The target was a RidA family protein with this sequence: MFEGYRAAFETYGFSPAVKSGGFLFISGQVGARPDGSAPDNVADQTEWALKRVAELLRIAGLDLSDLVDVTSYHVDIENTLADFMEVKQRFIKSPFPAWSIIGISGLSLPELKVEIRAVAKLRD

The starting minibinder had this sequence: HLSSRDLRISIQPPDPLLRDKNGEPDKDPVIIIYDENGEPDWYYFDSAEEMVEFLKEFDEENP

Folding the sequences together gives this model.
């Protein structure tokens, strides 16, 4: 039995979010519901991924308007990007963060189609 | 003395998508604050709302 065990830190070797140097670094958030299931469509997965990013921001006293740099990862990007962009425009408003959109072959589970990694600027 | 902005702080919210070594959902929210020497202090919470309050107070106490 391990005292102080936490899965992200001790099983997977990462922090879901890190405050450092005036920024909040947000590990990739997948498009899964809180129960771990993934919606069967990209639009709903995108919404959940953005909600998970927003929750980490909220815990740190921030919101989506504090994002400065974002990378999103897309399985089957040719067929999924349009639905992703429709949802993104509802959540991401001016001032817009820097953003990279990257096509990939797969995510940690076969049903996952989107993952979002982000960086926010801490408020003074 | 370092402000809260200068310290490294790791945040794990409640997230049942992660599994512990026994295969059970990991639901224990934690914040780790590293001091200027890199030594970790672990803080445990019952909810994300407690984490919000903790970080707000920490920022106010370490401007």
């Amino acid at each position: 039995m391990f005292e102080g065990y936490r899965a992200a830190f001790e099983t997977y070797g990462f922090s879901p979010a890190v405050k450092s140097g005036g920024f909040l670094f947000i590990s990739g958030q997948v498009g899964a519901r809180p129960d771990g299931s993934a919606p069967d469509n990209v639009a709903d997965q995108t919404e959940w991924a953005l909600k998970r990013v927003a929750e980490l921001l909220r815990i740190a006293g921030l919101d989506l308007s504090d994002l400065v740099d974002v990378t999103s990862y897309h399985v089957d990007i040719e067929n999924t990007l349009a639905d992703f962009m429709e949802v993104k425009q509802r959540f991401i408003k001016s001032p817009f963060p820097a953003w990279s959109i990257i096509g990939i072959s797969g995510l940690s589970l076969p049903e996952l189609k989107v993952e979002i990694r982000a960086v926010a600027k801490l408020r003074d | 003395h370092l402000s809260s902005r200068d310290l490294r702080i790791s945040i794990q919210p409640p997230d049942p998508l992660l599994r512990d070594k026994n295969g059970e959902p990991d639901k224990d929210p934690v914040i780790i604050i590293y001091d200027e020497n890199g030594e970790p202090d672990w803080y445990y919470f019952d909810s994300a709302e407690e984490m919000v309050e903790f970080l707000k107070e920490f920022d106010e106490e370490n401007p």

All structures and binding outcomes were computed, and none was tested experimentally.

The first candidate, p.Val30Glu/p.Asp59Gln, reduced predicted binding relative to the starting binder. In the binder's second strand, Val30 had rested against target Arg6 and Phe9, whereas Glu30 only grazed Phe9. In its helix, Asp59 had formed a salt bridge with target Lys19, which neutral Gln59 hardly reached. Either the lost packing or the lost charge pairing could have been responsible, and neither swap was kept.

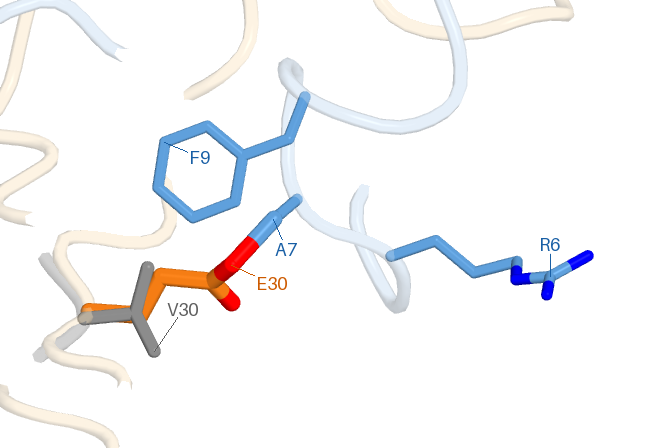
The p.Val30Glu swap, with the old side chain in gray, the new one in orange, and target Arg6, Ala7 and Phe9 in blue. Each close-up shows one of several predicted models, with close polar atoms joined by dashes; the text follows the consensus of the predictions, so the two can differ.

The helix swap p.Ala48Ser was predicted to improve binding. Like the alanine, Ser48 lay against target Ile59, but it also hydrogen-bonded to target Glu55 and Arg58. A small hydroxyl-bearing side chain probably suited this spot, where charged groups bordered a hydrophobic surface. This candidate became the current lead.

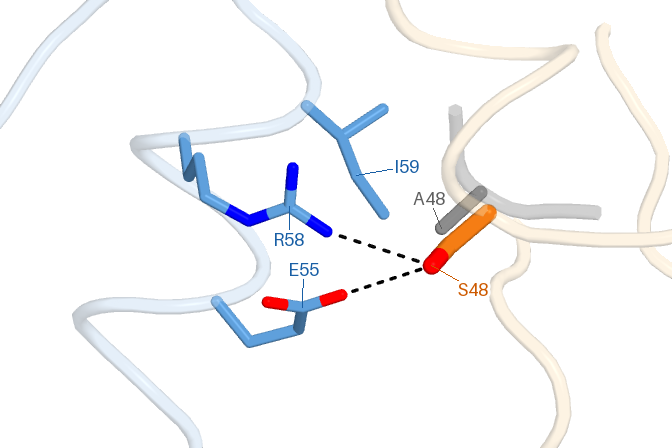
Binder swap p.Ala48Ser beside target Glu55, Arg58 and Ile59.

With p.Trp42Lys, in the third strand, predicted binding was reduced. The tryptophan had covered target Arg6 and Phe9, and the lysine exchanged that packing for a salbridge-forming contact with target Glu10. The charge pair apparently could not make up for a broad aromatic surface, and Trp42 stayed.

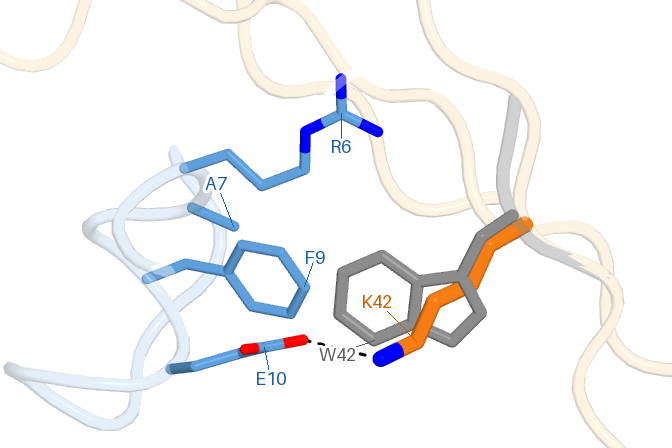
Binder swap p.Trp42Lys with target Arg6, Ala7, Phe9 and Glu10.

The loop swaps p.Arg8Leu/p.Asn22Phe gave a predicted loss. Leu8 preserved the arginine's contact with target Val18, and Phe22 reached target Gly4 from a position that had lacked a stable partner. Elsewhere, binder Ser10 and Val30 lost contact with target Phe9. Looser packing there may have contributed, but the effects of the two swaps could not be separated, and both were dropped.

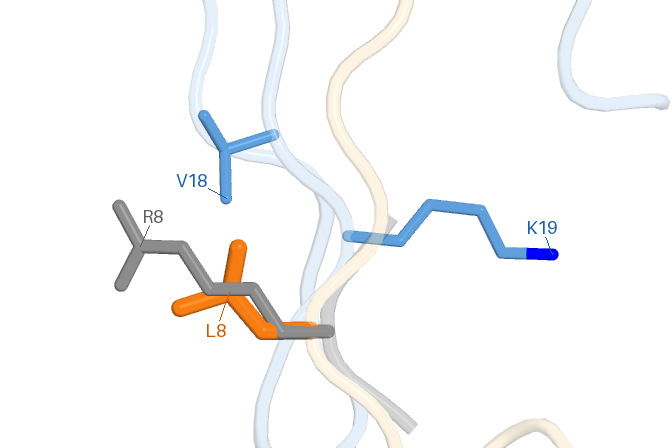
Binder swap p.Arg8Leu near target Val18 and Lys19.

Predicted binding was essentially unchanged by p.Ile32Val/p.Glu49Asp. In the second strand, Val32 still met target Phe9, and in the helix, Asp49 maintained the salt bridge to target Arg58. Both side chains were shorter but chemically similar, which seemed sufficient for these contacts. The current lead was retained.

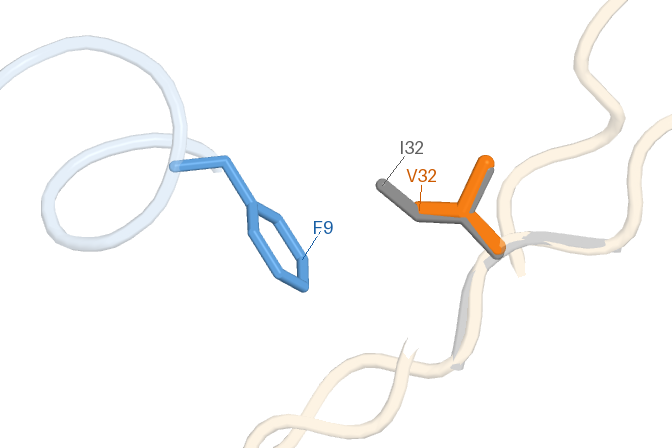
Binder swap p.Ile32Val next to target Phe9.

The helix swap p.Val52Ile was computed to be unfavorable. Both valine and isoleucine sat against target Arg58 and Ile59, but with the larger residue, binder Ser48 lost its hydrogen bond to Arg58. The extra carbon may have crowded a closely fitted part of the interface. Val52 was kept.

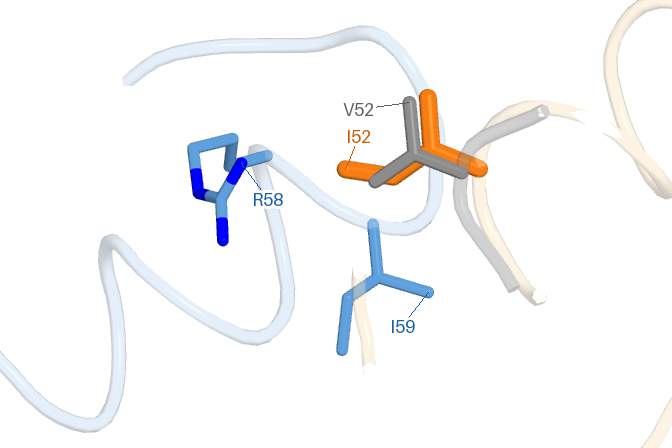
Binder swap p.Val52Ile with target Arg58 and Ile59.

The loop swap p.Asp15Ala was expected to hurt binding. Removing the carboxylate abolished a salt bridge with target Arg52, and the binder shifted on the target: its Ala15 and Pro13 now met target Tyr5, and its Leu18 met target Glu3 and Gly4. The aspartate, which was retained, probably helped to position this loop.

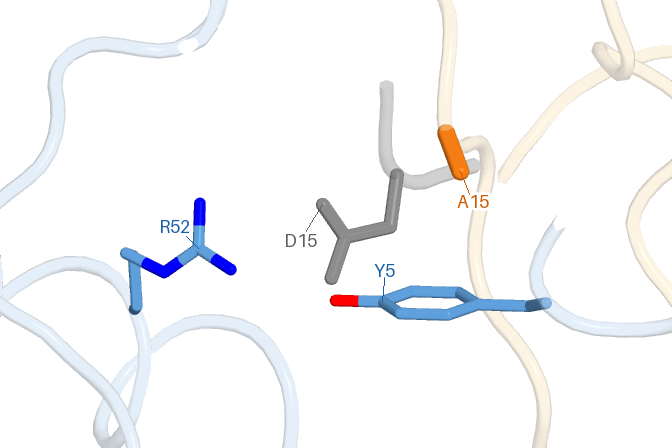
Binder swap p.Asp15Ala with target Tyr5 and Arg52.

The candidate p.Pro29Tyr/p.Glu49Asp produced a predicted gain. Neither proline nor tyrosine at position 29, in the second strand, made a persistent target contact, and Asp49 paired with target Arg58 as the glutamate had. Elsewhere, binder Ile11 and Pro13 gained packing against target Ile59 and binder Pro16 reached target Ala32, while some contacts disappeared, including that of binder Ser10 with target Phe9. The swapped residues' own contacts did not explain the gain. Replacing proline may have relaxed the strand, although that swap was never tested alone. Both swaps joined Ser48 in the current lead.

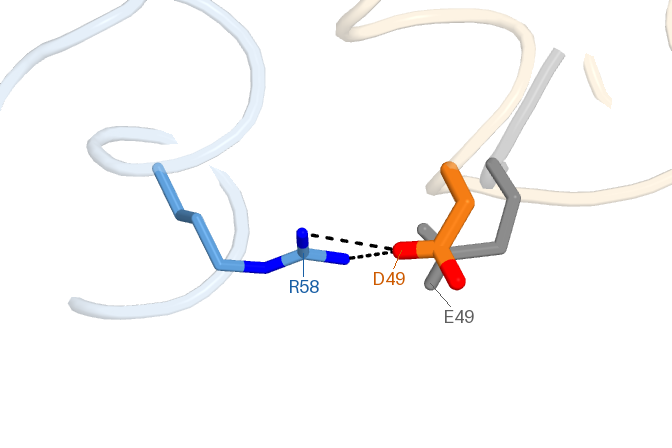
Binder swap p.Glu49Asp beside target Arg58.

The loop swaps p.Arg8Lys/p.Leu18Ile left predicted binding about the same. Lys8 took over the contact with target Val18, and Ile18 lay against target Tyr12 and Phe14 as leucine had, consistent with the conserved charge and hydrophobicity. Binder Ile32 and Trp42 lost contact with target Phe9 without an evident net cost. Neither swap was carried forward.

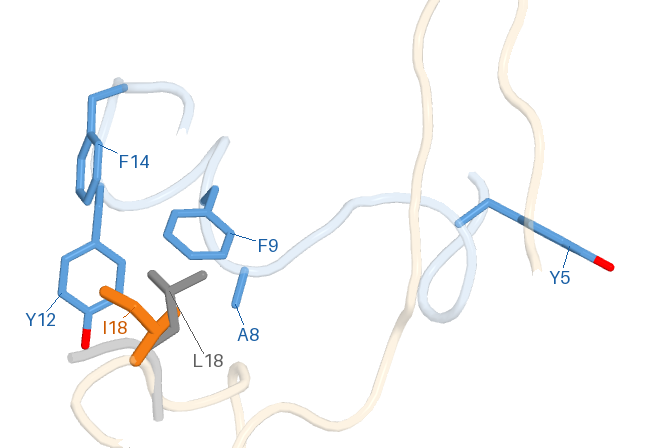
Binder swap p.Leu18Ile among target Tyr5, Ala8, Phe9, Tyr12 and Phe14.

Predicted binding was improved by p.Asp28Glu/p.Tyr44Trp. Loop residue Asp28 had touched target Tyr5, whereas the longer Glu28 lay along target Arg6 and hydrogen-bonded to it through the binder backbone. In the third strand, Tyr44 had only brushed target Met1, Tyr5 and Arg6, while Trp44 settled against them. Binder Leu17, Leu18 and Arg19 also gained contacts with target Phe14, Pro16 and Tyr12, respectively. The larger side chains plausibly filled space beside the target's N-terminal segment, though their separate contributions were unknown. Both entered the current lead.

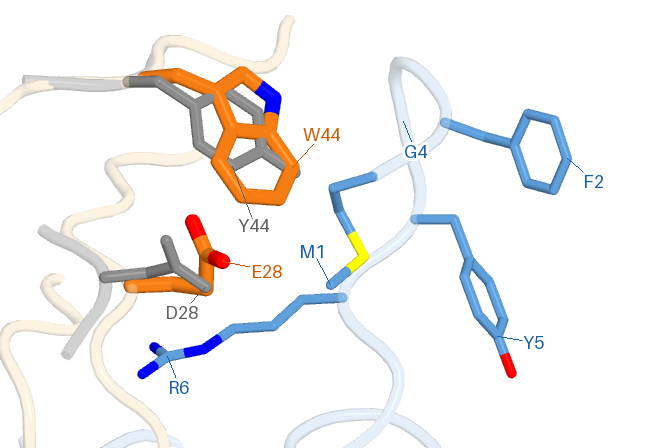
Binder swaps p.Asp28Glu/p.Tyr44Trp with target Met1, Phe2, Gly4, Tyr5 and Arg6.

The loop swaps p.Arg5Glu/p.Asp26Leu were computed to be roughly neutral. Binder Arg5 had only skimmed the target's C-terminal end, and Glu5 placed a negative charge near target Asp124. Leu26 gave up the aspartate's salt bridge with target Arg6, kept its contact with target Ala8 and added target Tyr5. Binder Gln12 also switched its hydrogen bonding from target Arg6 to Tyr5. New packing may have offset the poorer electrostatics. The current lead did not change.

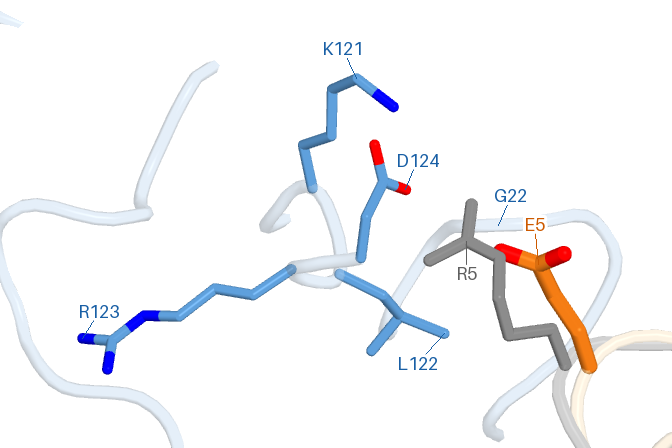
Binder swap p.Arg5Glu near target Gly22, Lys121, Leu122, Arg123 and Asp124.

In the helix, p.Ser48His/p.Val52Ile was predicted to impair binding. His48 touched target Glu55 and Ile59 but lacked the serine's hydrogen bond to Glu55, while Ile52 kept the valine's contacts with target Arg58 and Ile59. The result again suggested limited room along this helix face. Because p.Val52Ile alone had already given a predicted loss, the histidine's share was uncertain. Both swaps were set aside.

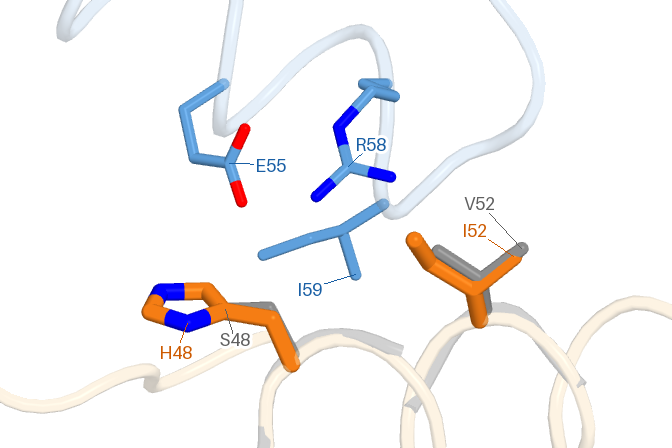
Binder swaps p.Ser48His/p.Val52Ile beside target Glu55, Arg58 and Ile59.

The candidate p.Ile9Tyr/p.Glu28Tyr reduced predicted binding. In the first strand, Tyr9 preserved both the backbone hydrogen bond and the packing with target Lys19. Tyr28 lay against target Phe2 and Tyr5 in place of the glutamate's contacts with target Arg6, and binder Gln12 also stopped hydrogen-bonding to that arginine. The rearrangement was a possible cause, although a cost from the bulkier residue at position 9 could not be excluded. Neither swap was adopted.

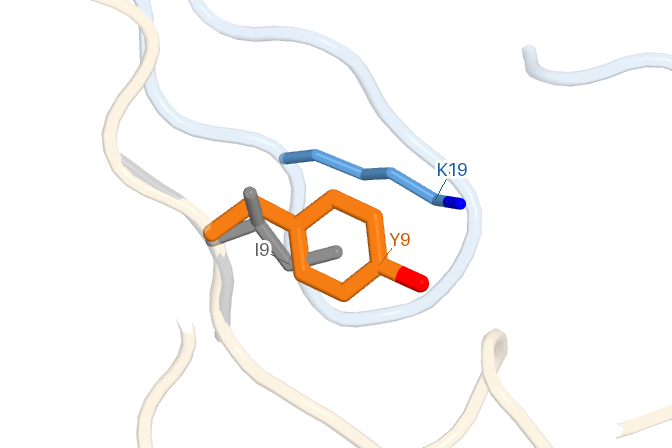
Binder swap p.Ile9Tyr next to target Lys19.

For p.Arg5His/p.Ser10Met, the predicted loss was large. Unlike the loosely placed arginine, His5 rested on target Leu122 and hydrogen-bonded to the backbone of target Arg123. In the first strand, Met10 replaced the serine's hydrogen bond to target Ser15 with packing against Ser15 and target Phe9. Binder Ile11 moved its packing from target Ala17 to Lys19, and binder Gln12 lost its hydrogen bonds to target Arg6. A long side chain in a small polar site may have disturbed the strand, but neither swap was tested alone. The current lead stood.

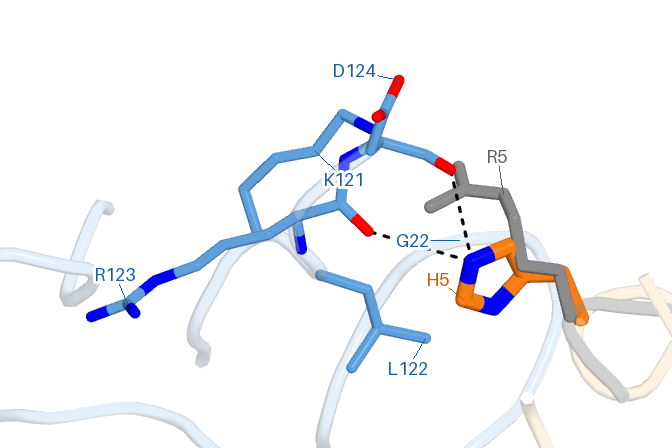
Binder swap p.Arg5His near target Gly22, Lys121, Leu122, Arg123 and Asp124.

The loop swap p.Pro16Trp was computed to be unfavorable. The proline had fitted against target Ala32 and Arg52, whereas the tryptophan reached target Val30, Leu109 and Leu112. Binder Pro25, Asp26 and Glu28 meanwhile lost packing with target Asp35, Ala8 and Arg6, respectively. The new hydrophobic contacts seemingly came at the expense of the loop's overall fit, which the compact, rigid proline may have supported. Proline was kept.

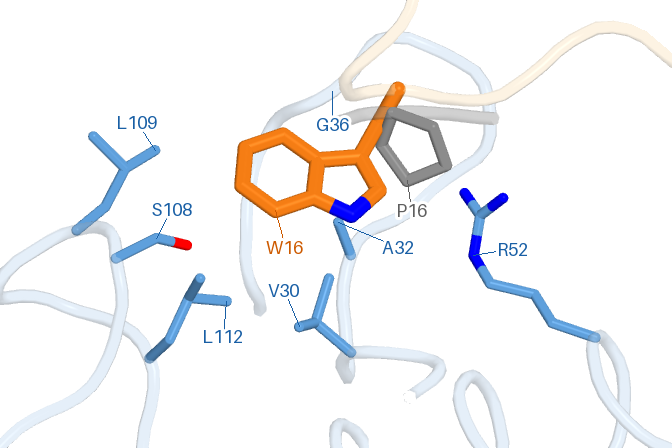
Binder swap p.Pro16Trp among target Val30, Ala32, Arg52, Leu109 and Leu112.

With p.Gln12Val/p.Glu24Ala, predicted binding was about unchanged. In the first strand, Val12 lacked the glutamine's hydrogen bonds to target Arg6 but still lay against target Phe9 and Pro16. Loop residue Glu24 had scarcely reached target Asp35, and Ala24 had no lasting partner. Packing may therefore have mattered more than hydrogen bonding at binder position 12. Neither swap was retained.

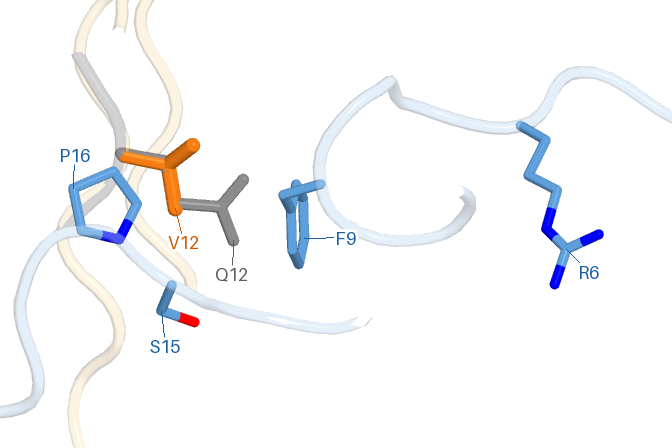
Binder swap p.Gln12Val with target Arg6, Phe9, Ser15 and Pro16.

The best design overall carried p.Asp28Glu/p.Pro29Tyr/p.Tyr44Trp/p.Ala48Ser/p.Glu49Asp. Its predicted binding was greatly improved over that of the starting binder, and its interface was modelled with confidence.

Its sequence was: HLSSRDLRISIQPPDPLLRDKNGEPDKEYVIIIYDENGEPDWYWFDSSDEMVEFLKEFDEENP

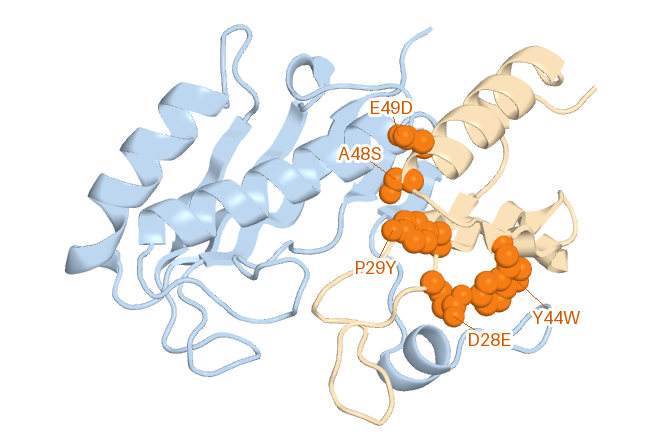
The final complex, with the target in pale blue, the binder in pale orange and the side chains that differ from the start as orange spheres.

Taken together, the predictions favored a binder whose first strand paired with the target, through backbone hydrogen bonds from binder Ile9 and Ile11 to target Lys19 and Ala17, with a small polar Ser10 bonded to target Ser15. Hydrophobic binder residues Ile11, Pro13, Met51, Val52 and Leu55 surrounded target Ile59. At the edges of that patch, the preferred helix had a serine at position 48 for target Glu55 and acidic residues at 49 and 59 for target Arg58 and Lys19.

The predictions also favored large aromatic side chains at binder positions 42 and 44, covering the target's N-terminal segment around Tyr5, Arg6 and Phe9. Support for binder Trp44 came only together with Glu28, and support for Tyr29 only together with Asp49. In the loop after the first strand, the preferred binder kept Asp15 and Pro16, followed by aliphatic residues at 17 and 18 against target Phe14.

The single swaps to avoid, according to the predictions, were lysine at binder position 42, alanine at 15, tryptophan at 16 and isoleucine at 52. Paired swaps suggested similar caution about added bulk at 10 or 48, tyrosines at 9 and 28, hydrophobic residues at 8 and 22, and a charge at 30 combined with its removal at 59. New contacts often brought no predicted gain when they displaced existing ones.